# Nanobody variants against a polymerase beta nucleotidyltransferase domain-containing protein

The target was a polymerase beta nucleotidyltransferase domain-containing protein from Bacteria candidate phyla.

Target sequence: MNKKPTIKQKDIQAIVKKIAENYKPEKIYLFGSFAWGKPTYDSDVDLFIIKQTNKDRLSRDIEVQRIIKGILPVDSLVYTPNEVESRLGLGDFFIQDIINKGKIIYERTT

Starting nanobody, numbered sequentially along the chain: QVQLVESGGGLVQAGGSLRLSCAASGSISLFYEIGWYRQAPGKQRELVAAIYSRRNIRYADSVKGRFTLSRDNAKNTVYLQMNSLKPEDTAVYYCNVPPEDIYWGQGTQVTVSS

Predicted starting complex, target first:
């Protein structure tokens, strides 16, 4: 008896749907252990959210966490499209990894 | 407005250690990301190490295993512990909080002699 209920793909999809409907981002990547690693019972779901907004990063994170309402342990990082471009221009290898290796789990279509 | 003050640089022999501090003022005690960058003369500024969220800390390959980031939220301070220093680590080190209104300070000089 050492197994904790695991976070399943359908659970992640449900939270992403809530974020898409209520926050209306441009794109969401899944990264970290649930995308390319081995999650443990202590793992957060790592989401990288691209959203056009004028709000500061703390406000963005608070807004996303309010939508999630603690249903899953989500660690979100919310950048604007311009911020993604700026970080790539600085040679930010973490943002590069997310864009290149992350799993796109939501993308707004026209 | 946020101000960032780097300190802790100096002259050290190869193999030595330094701990850099990045002290922040204003209301950034709740920000989720801060990074250390370095710039050697005639070169572009490069990312060395950064905190992106509560659990996402990343290091450049050239410093992995030698440098360690830590945060003290009570002091509103981020530290870069630099061990096993090499002459190639010689640079001015800056801390920064993105995005576009980037607040680059004067930096702190690290000089590693062979």
């Amino acid at each position: 008896m050492n197994k904790k209920p695991t976070i399943k793909q359908k659970d992640i999809q449900a939270i992403v749907k809530k974020i898409a409907e209520n926050y209306k981002p441009e794109k969401i990547y899944l990264f970290g252990s649930f995308a390319w690693g081995k999650p443990t019972y202590d793992s957060d779901v790592d989401l990288f959210i691209i959203k056009q907004t004028n709000k500061d990063r703390l406000s963005r994170d608070i807004e996303v966490q309010r939508i999630i309402k603690g249903i899953l342990p989500v660690d979100s990082l919310v950048y604007t499209p311009n911020e993604v471009e700026s970080r790539l221009g600085l040679g930010d290898f973490f943002i590069q990894d997310i864009i290149n290796k992350g799993k796109i789990i939501y993308e707004r279509t026209t | 407005q946020v101000q960032l003050v780097e300190s802790g640089g100096g002259l050290v022999q190869a193999g030595g250690s330094l701990r850099l501090s990045c002290a922040a003022s204003g209301s950034i005690s709740l920000f989720y990301e801060i990074g250390w960058y370095r710039q050697a003369p005639g070169k572009q500024r490069e990312l060395v190490a950064a905190i992106y969220s509560r659990r996402n800390i990343r290091y450049a390959d050239s410093v992995k295993g030698r440098f360690t980031l830590s945060r003290d939220n009570a002091k509103n301070t981020v530290y870069l512990q630099m061990n096993s220093l090499k002459p190639e680590d010689t640079a001015v080190y800056y801390c920064n909080v993105p995005p576009e209104d980037i607040y680059w300070g004067q930096g702190t000089q690290v000089t590693v002699s062979s």

All structures and binding effects described here were computed, and would need experimental confirmation.

## CDR1 and CDR2 near target D75

The starting nanobody served as the first template for L30F, Y32S and S53Y. Binder L30 had no stable contact, Y32 lay against target L58, and S53 hydrogen-bonded to target D75. The calculations suggested that these replacements compromised binding. Neither F30 nor S32 engaged the target, and Y53 only grazed it. Binder R54 gained a salt bridge to target D75, but R55 lost one to target D44. Removing the ring at 32 and adding bulk at 53 may both have contributed.

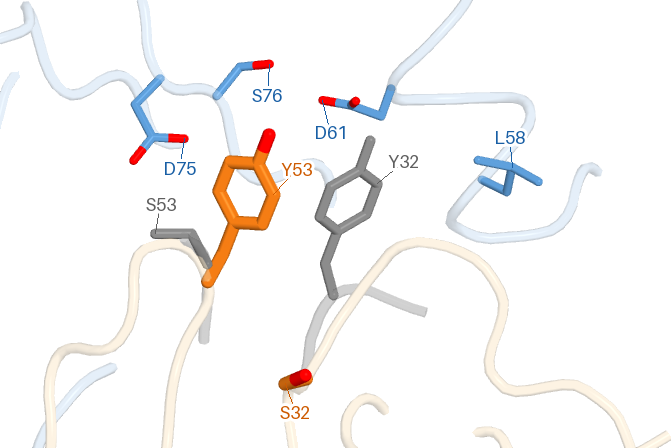
S53Y and Y32S near target L58, D61, D75 and S76, with old side chains gray, new ones orange and target residues blue. The close-ups each come from a single predicted structure, whose polar contacts are dashed; the text counts only contacts that most of the models share.

The next variant combined N56R and P99S. Binder N56 hydrogen-bonded to target D46 and D75 and touched target F94, while P99 rested on target E83. The predicted effect was favorable, and this variant became the template. R56 formed salt bridges with both aspartates and packed against target F31 and F94, whereas S99 kept only a marginal contact. Arginine, with a long stem and a charged tip, plausibly suited this mixed aromatic and acidic site, although it was not tested alone.

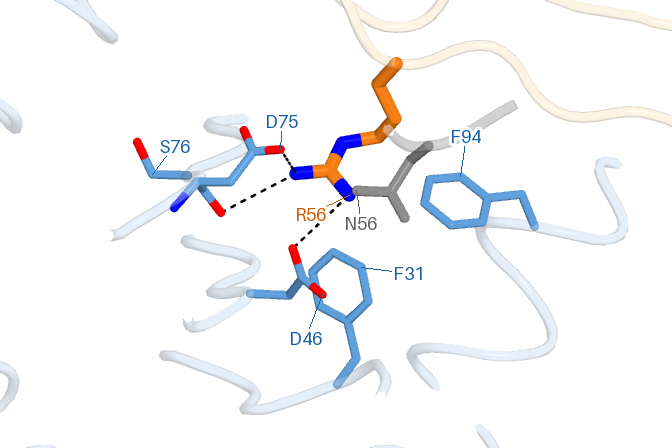
N56R with target F31, D46, D75, S76 and F94.

## CDR2 and the surface around target F94

Y52K was paired with P98V. Binder Y52 packed against target L77, D92, F94 and I95 and hydrogen-bonded to D92; P98 touched target R87 and L90. The variant was expected to fall far short of the template in binding. No reliable complex was obtained, so new contacts could not be assigned. Lysine probably could not cover this largely hydrophobic patch as a ring did, though P98V may have shared the blame.

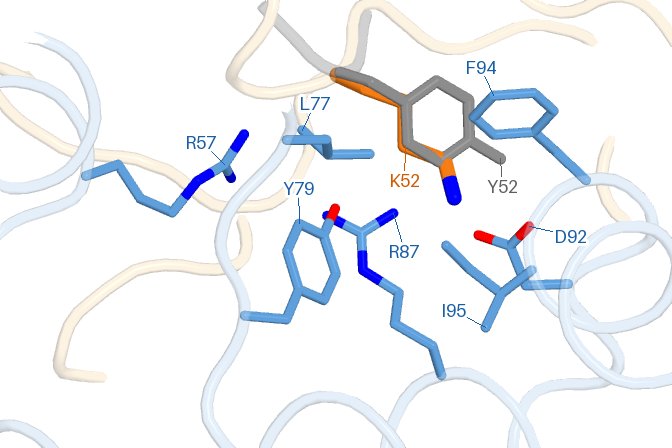
Y52K laid onto the earlier design's pose, with target R57, L77, Y79, R87, D92, F94 and I95.

R58D and Y59W altered binder R58, which lay across target F93 and F94, and Y59, which brushed F93. In the model, binding appeared severely compromised, again without a dependable pose. Aspartate offers little nonpolar surface to two phenylalanines and would bring negative charge to an acidic region. The larger tryptophan was another possible cause.

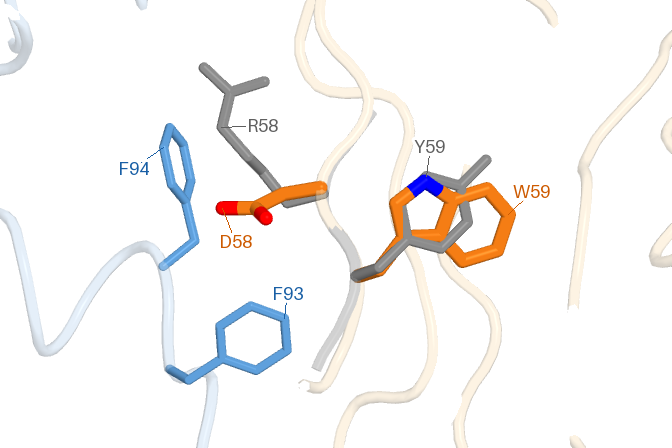
R58D and Y59W with target F93 and F94.

## CDR3 and target R87

S53G and I102E replaced two binder residues that had no stable target contact in the template. The computed effect was favorable, and both were carried forward. E102 formed a salt bridge with target R87, hydrogen-bonded to target S86 and packed against target L90, while G53 only skimmed target L77. Binder Y37 and N96 also gained hydrogen bonds to R87. This polar network seemed the likelier source of the gain, although glycine may have helped CDR2 settle.

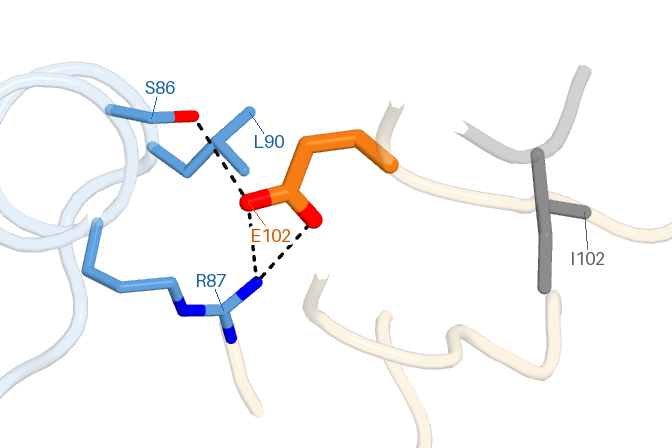
I102E with target S86, R87 and L90, the old binder laid onto the new pose.

E33D, P98L and E100S followed. Binder E33 bridged to target R57 and hydrogen-bonded to target Y79. P98 touched target R87 and bonded to R57 through its backbone, and E100 hydrogen-bonded to target T80 while lying against the like-charged target E83. The variant was expected to roughly equal the template, which was retained. D33 preserved the glutamate's contacts, L98 still touched R87, and S100 made a backbone hydrogen bond with E83. Reduced repulsion may have offset losses that included the salt bridge of binder E102.

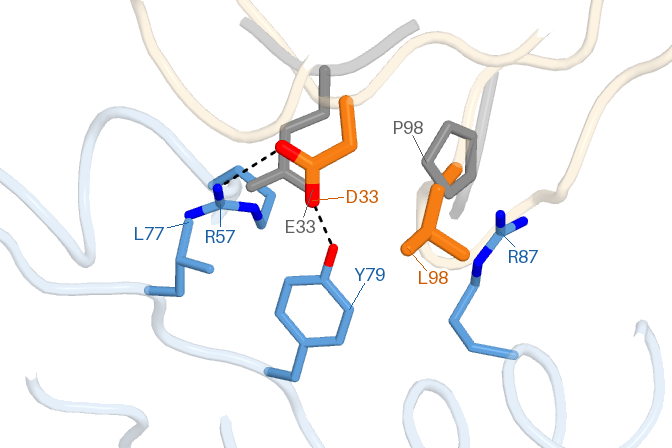
E33D and P98L with target R57, L77, Y79 and R87.

## The region around target R57 and Y79

E33A and Y52W changed the binder glutamate that held target R57 and Y79 and the tyrosine that spanned target L77, D92, F94 and I95. The calculations pointed to a large loss of binding and gave no trustworthy pose. Alanine could not make the polar bonds, and tryptophan, though aromatic, is larger than tyrosine and lacks its hydroxyl. The two effects could not be separated.

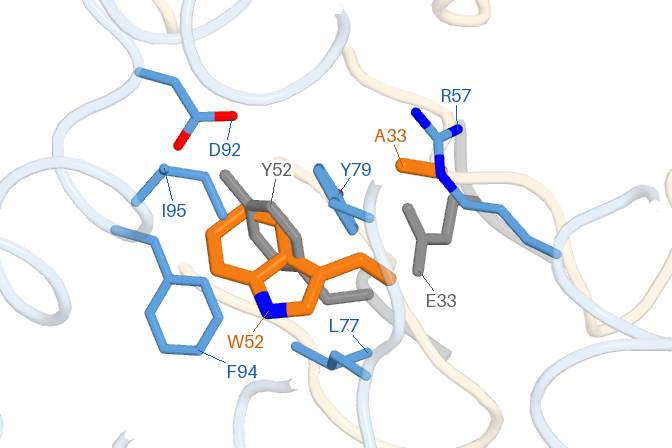
Y52W and E33A laid onto the earlier design's pose, with target R57, L77, Y79, D92, F94 and I95.

Another variant carried Y32M, P98Y and S99E. Binder Y32 packed against target R57 and L58 and hydrogen-bonded to target D61. P98 engaged target R57 and R87, and S99 lay at the fringe. The predicted effect was strongly unfavorable. M32 made no lasting contact, Y98 touched target R57, E83 and R87, and E99 approached the like-charged target D56. Binder F31 gained packing, but E100 and E102 lost hydrogen bonds, suggesting that CDR3 had shifted.

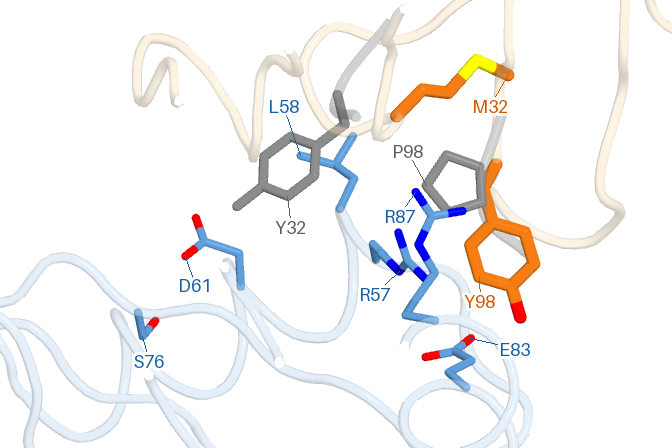
P98Y and Y32M with target R57, L58, D61, S76, E83 and R87.

E33D was tried again, now with I34G and R58K. Binder E33 bonded to target R57 and Y79, I34 had no stable target contact, and R58 rested on target F94. The variant was expected to surpass the template in binding, and it became the new template. D33 kept both bonds and packed against R57, K58 stayed on F94, and G34 made no contact. New hydrogen bonds linked binder Y37 to the backbone of target L90 and binder E100 to target N82. A subtle repositioning may have been responsible, but no single replacement could be credited.

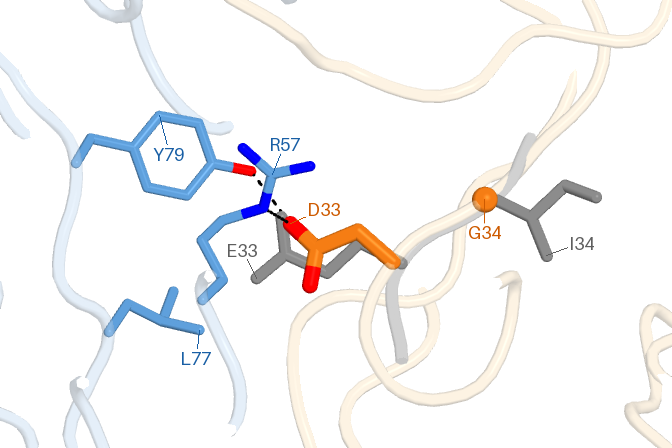
E33D and I34G with target R57, L77 and Y79.

Y52R, P98E and S99R were introduced together. Binder Y52 occupied the patch around target F94, P98 contacted target R57 and R87, and S99 touched the target only lightly. Modelled binding appeared much weaker. R52 gained a salt bridge to target D92, but lost target I95 and came close to the positive R87. E98 bridged to R87, and R99 remained peripheral. Binder D33, Y37 and E100 each lost a hydrogen bond, so the added ion pairs apparently did not make up for a poorer fit.

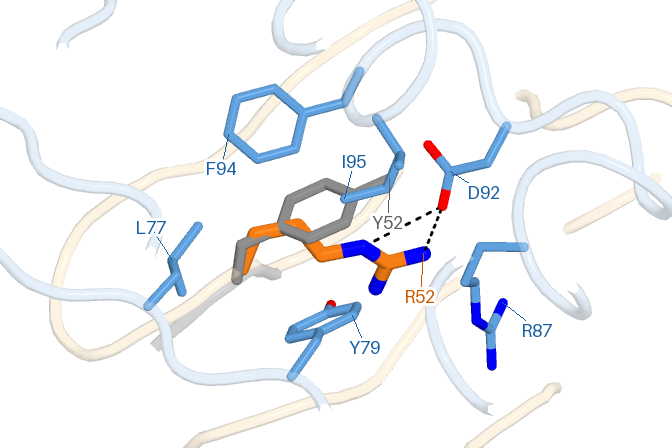
Y52R with target L77, Y79, R87, D92, F94 and I95.

## The CDR2 arginines and their acidic partners

R56T was combined with N96Q. Binder R56 bridged target D46 and D75 and packed against target F31 and F94, while N96 hydrogen-bonded to target R87. The computed effect was unfavorable. Q96 kept that bond, but T56 retained only a hydrogen bond to D75 and contact with F94. The loss of both salt bridges was the likely cause, consistent with the earlier gain when arginine entered this position.

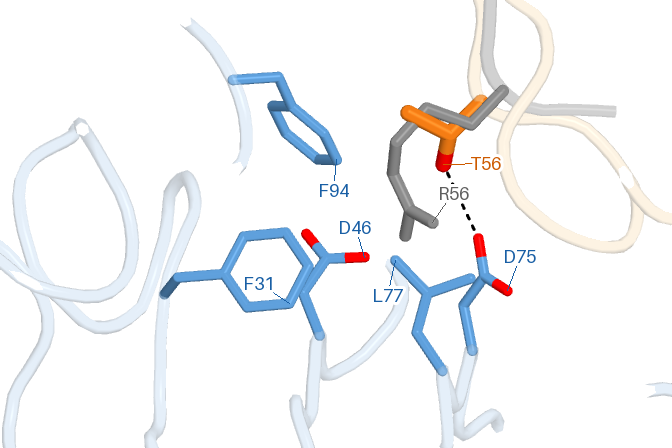
R56T with target F31, D46, D75, L77 and F94.

Y32D and R55A replaced the binder tyrosine lying against target R57, L58 and D61 and the arginine paired with target D44. The variant was expected to bind far less well than the template. D32 scarcely reached R57 and L58, A55 had no stable contact, and binder Y37 and E100 lost hydrogen bonds. Losing a broad packing surface and a salt bridge at once probably loosened the interface.

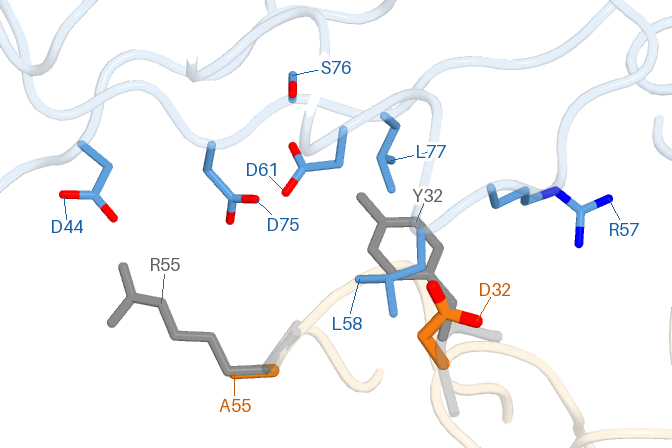
Y32D and R55A with target D44, R57, L58, D61, D75, S76 and L77.

## CDR1, CDR3 and the helix bearing target E83

D33R was paired with P98Q. Binder D33 bonded to target R57 and Y79, and P98 contacted target R57 and R87. In the calculations, the pair appeared neutral, and the template was kept. R33 placed a positive charge beside R57, while Q98 hydrogen-bonded to both R57 and Y79 and still touched R87. Glutamine may have taken over the aspartate's role, which suggested that the salt bridge at 33 was not indispensable.

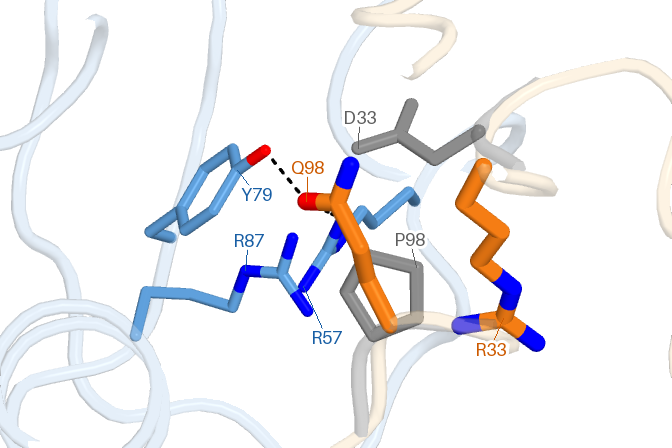
P98Q and D33R with target R57, Y79 and R87.

S99V and E100D altered binder S99, which had only glancing contacts, and E100, which hydrogen-bonded to target T80 and N82 and lay against target E83. The predicted effect was unfavorable. V99 made no stable contact, and D100 lost both hydrogen bonds while remaining near the negative E83. The shorter acid seemed to keep the repulsion without reaching the compensating partners.

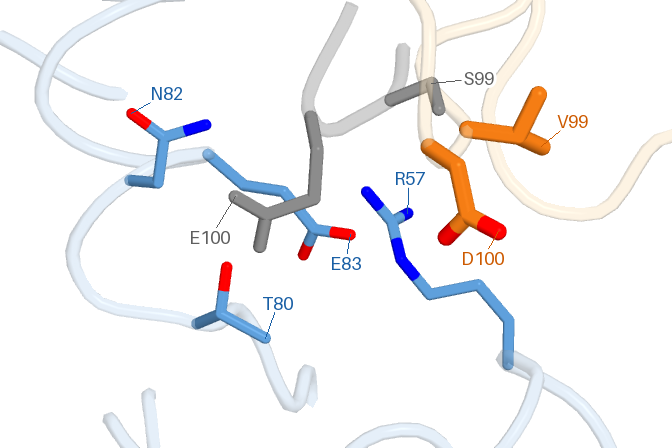
E100D and S99V with target R57, T80, N82 and E83.

F31L and E102G replaced the binder phenylalanine on target L58 and the glutamate engaging target S86, R87 and L90. The variant was expected to fall short of the template in binding. Neither new residue held a contact, and binder Y37 and E100 each lost a hydrogen bond. This fitted a useful role for E102, although the lost ring at 31 may also have mattered.

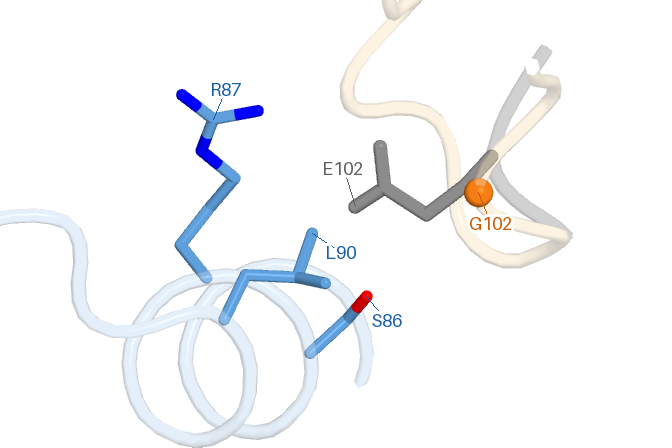
E102G with target S86, R87 and L90.

D33I and E100R changed two binder acids, one bonded to target R57 and Y79 and the other to target T80 and N82. According to the model, binding was compromised. I33 kept only packing against R57, and R100 merely brushed target N54 and E83. Reversing the charge produced no salt bridge with E83, so the lost polar bonds probably went uncompensated.

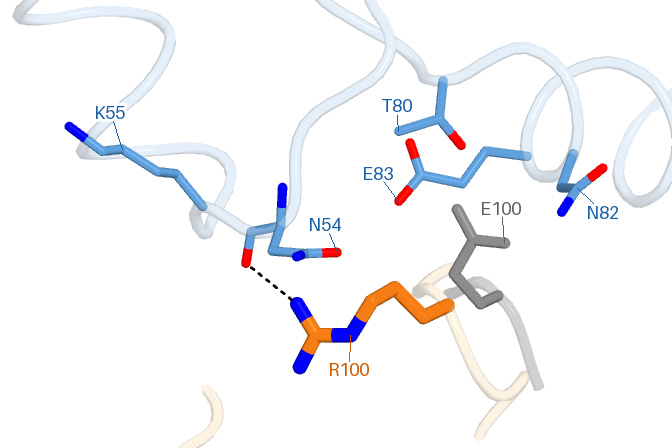
E100R with target N54, K55, T80, N82 and E83.

K58F, E100A and E102D were combined. Binder K58 rested on target F94, E100 engaged target T80, N82 and E83, and E102 engaged target S86, R87 and L90. The computed effect was strongly unfavorable. F58 reached both target F93 and F94, but A100 lost the hydrogen bonds, and D102 kept its polar bonds without the packing. Binder D33, Y37 and L47 also lost contacts. The extra aromatic contact apparently did not offset these scattered losses.

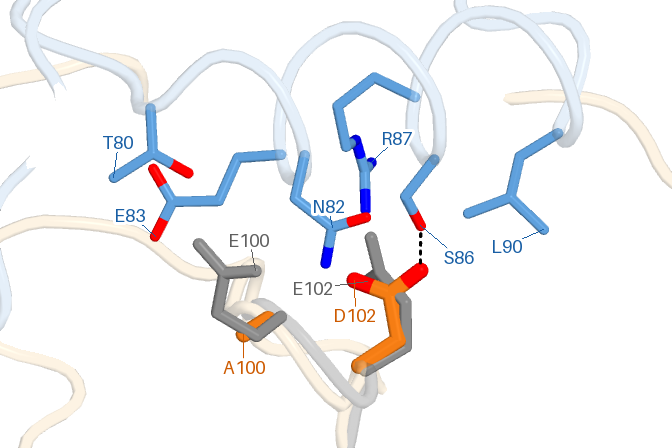
E102D and E100A with target T80, N82, E83, S86, R87 and L90.

## The resulting interface

The best design carried E33D, I34G, S53G, N56R, R58K, P99S and I102E. It was predicted to bind far better than the starting nanobody, with a confidently modelled interface.

Final sequence: QVQLVESGGGLVQAGGSLRLSCAASGSISLFYDGGWYRQAPGKQRELVAAIYGRRRIKYADSVKGRFTLSRDNAKNTVYLQMNSLKPEDTAVYYCNVPSEDEYWGQGTQVTVSS

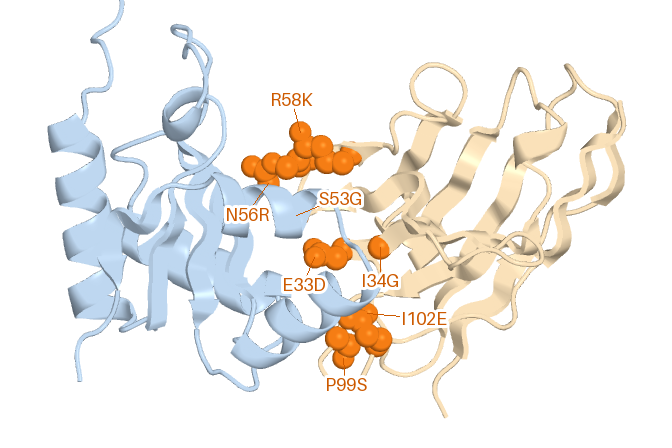
The whole final complex, with the target pale blue, the binder pale orange and side chains that differ from the start as orange spheres.

Every variant combined replacements, so preferences at single positions remained inferences. The predictions favored tyrosine at binder 52, covering target L77, F94 and I95 and bonding to D92, and at binder 32, against target R57, L58 and D61. Every variant that replaced either tyrosine fared worse. They also favored arginines at binder 55 and 56 for target D44, D46 and D75, and a long basic side chain at binder 58 over target F94.

On the CDR3 side, the predictions favored glutamate at binder 102, long enough to pair with target R87 and pack against L90, supported by binder Y37 and N96. Glutamate at binder 100 reached target T80 and N82, though a variant with serine held level. Target R57 and Y79 appeared to need a hydrogen-bonding partner, supplied by an acid at binder 33 or possibly glutamine at 98.

The predictions disfavored variants that shortened the contacting side chains at binder 56 or 102, or placed aspartate at 58 or charged residues at 99. New ion pairs or aromatic contacts did not pay off when they came at the cost of the existing hydrogen-bond network.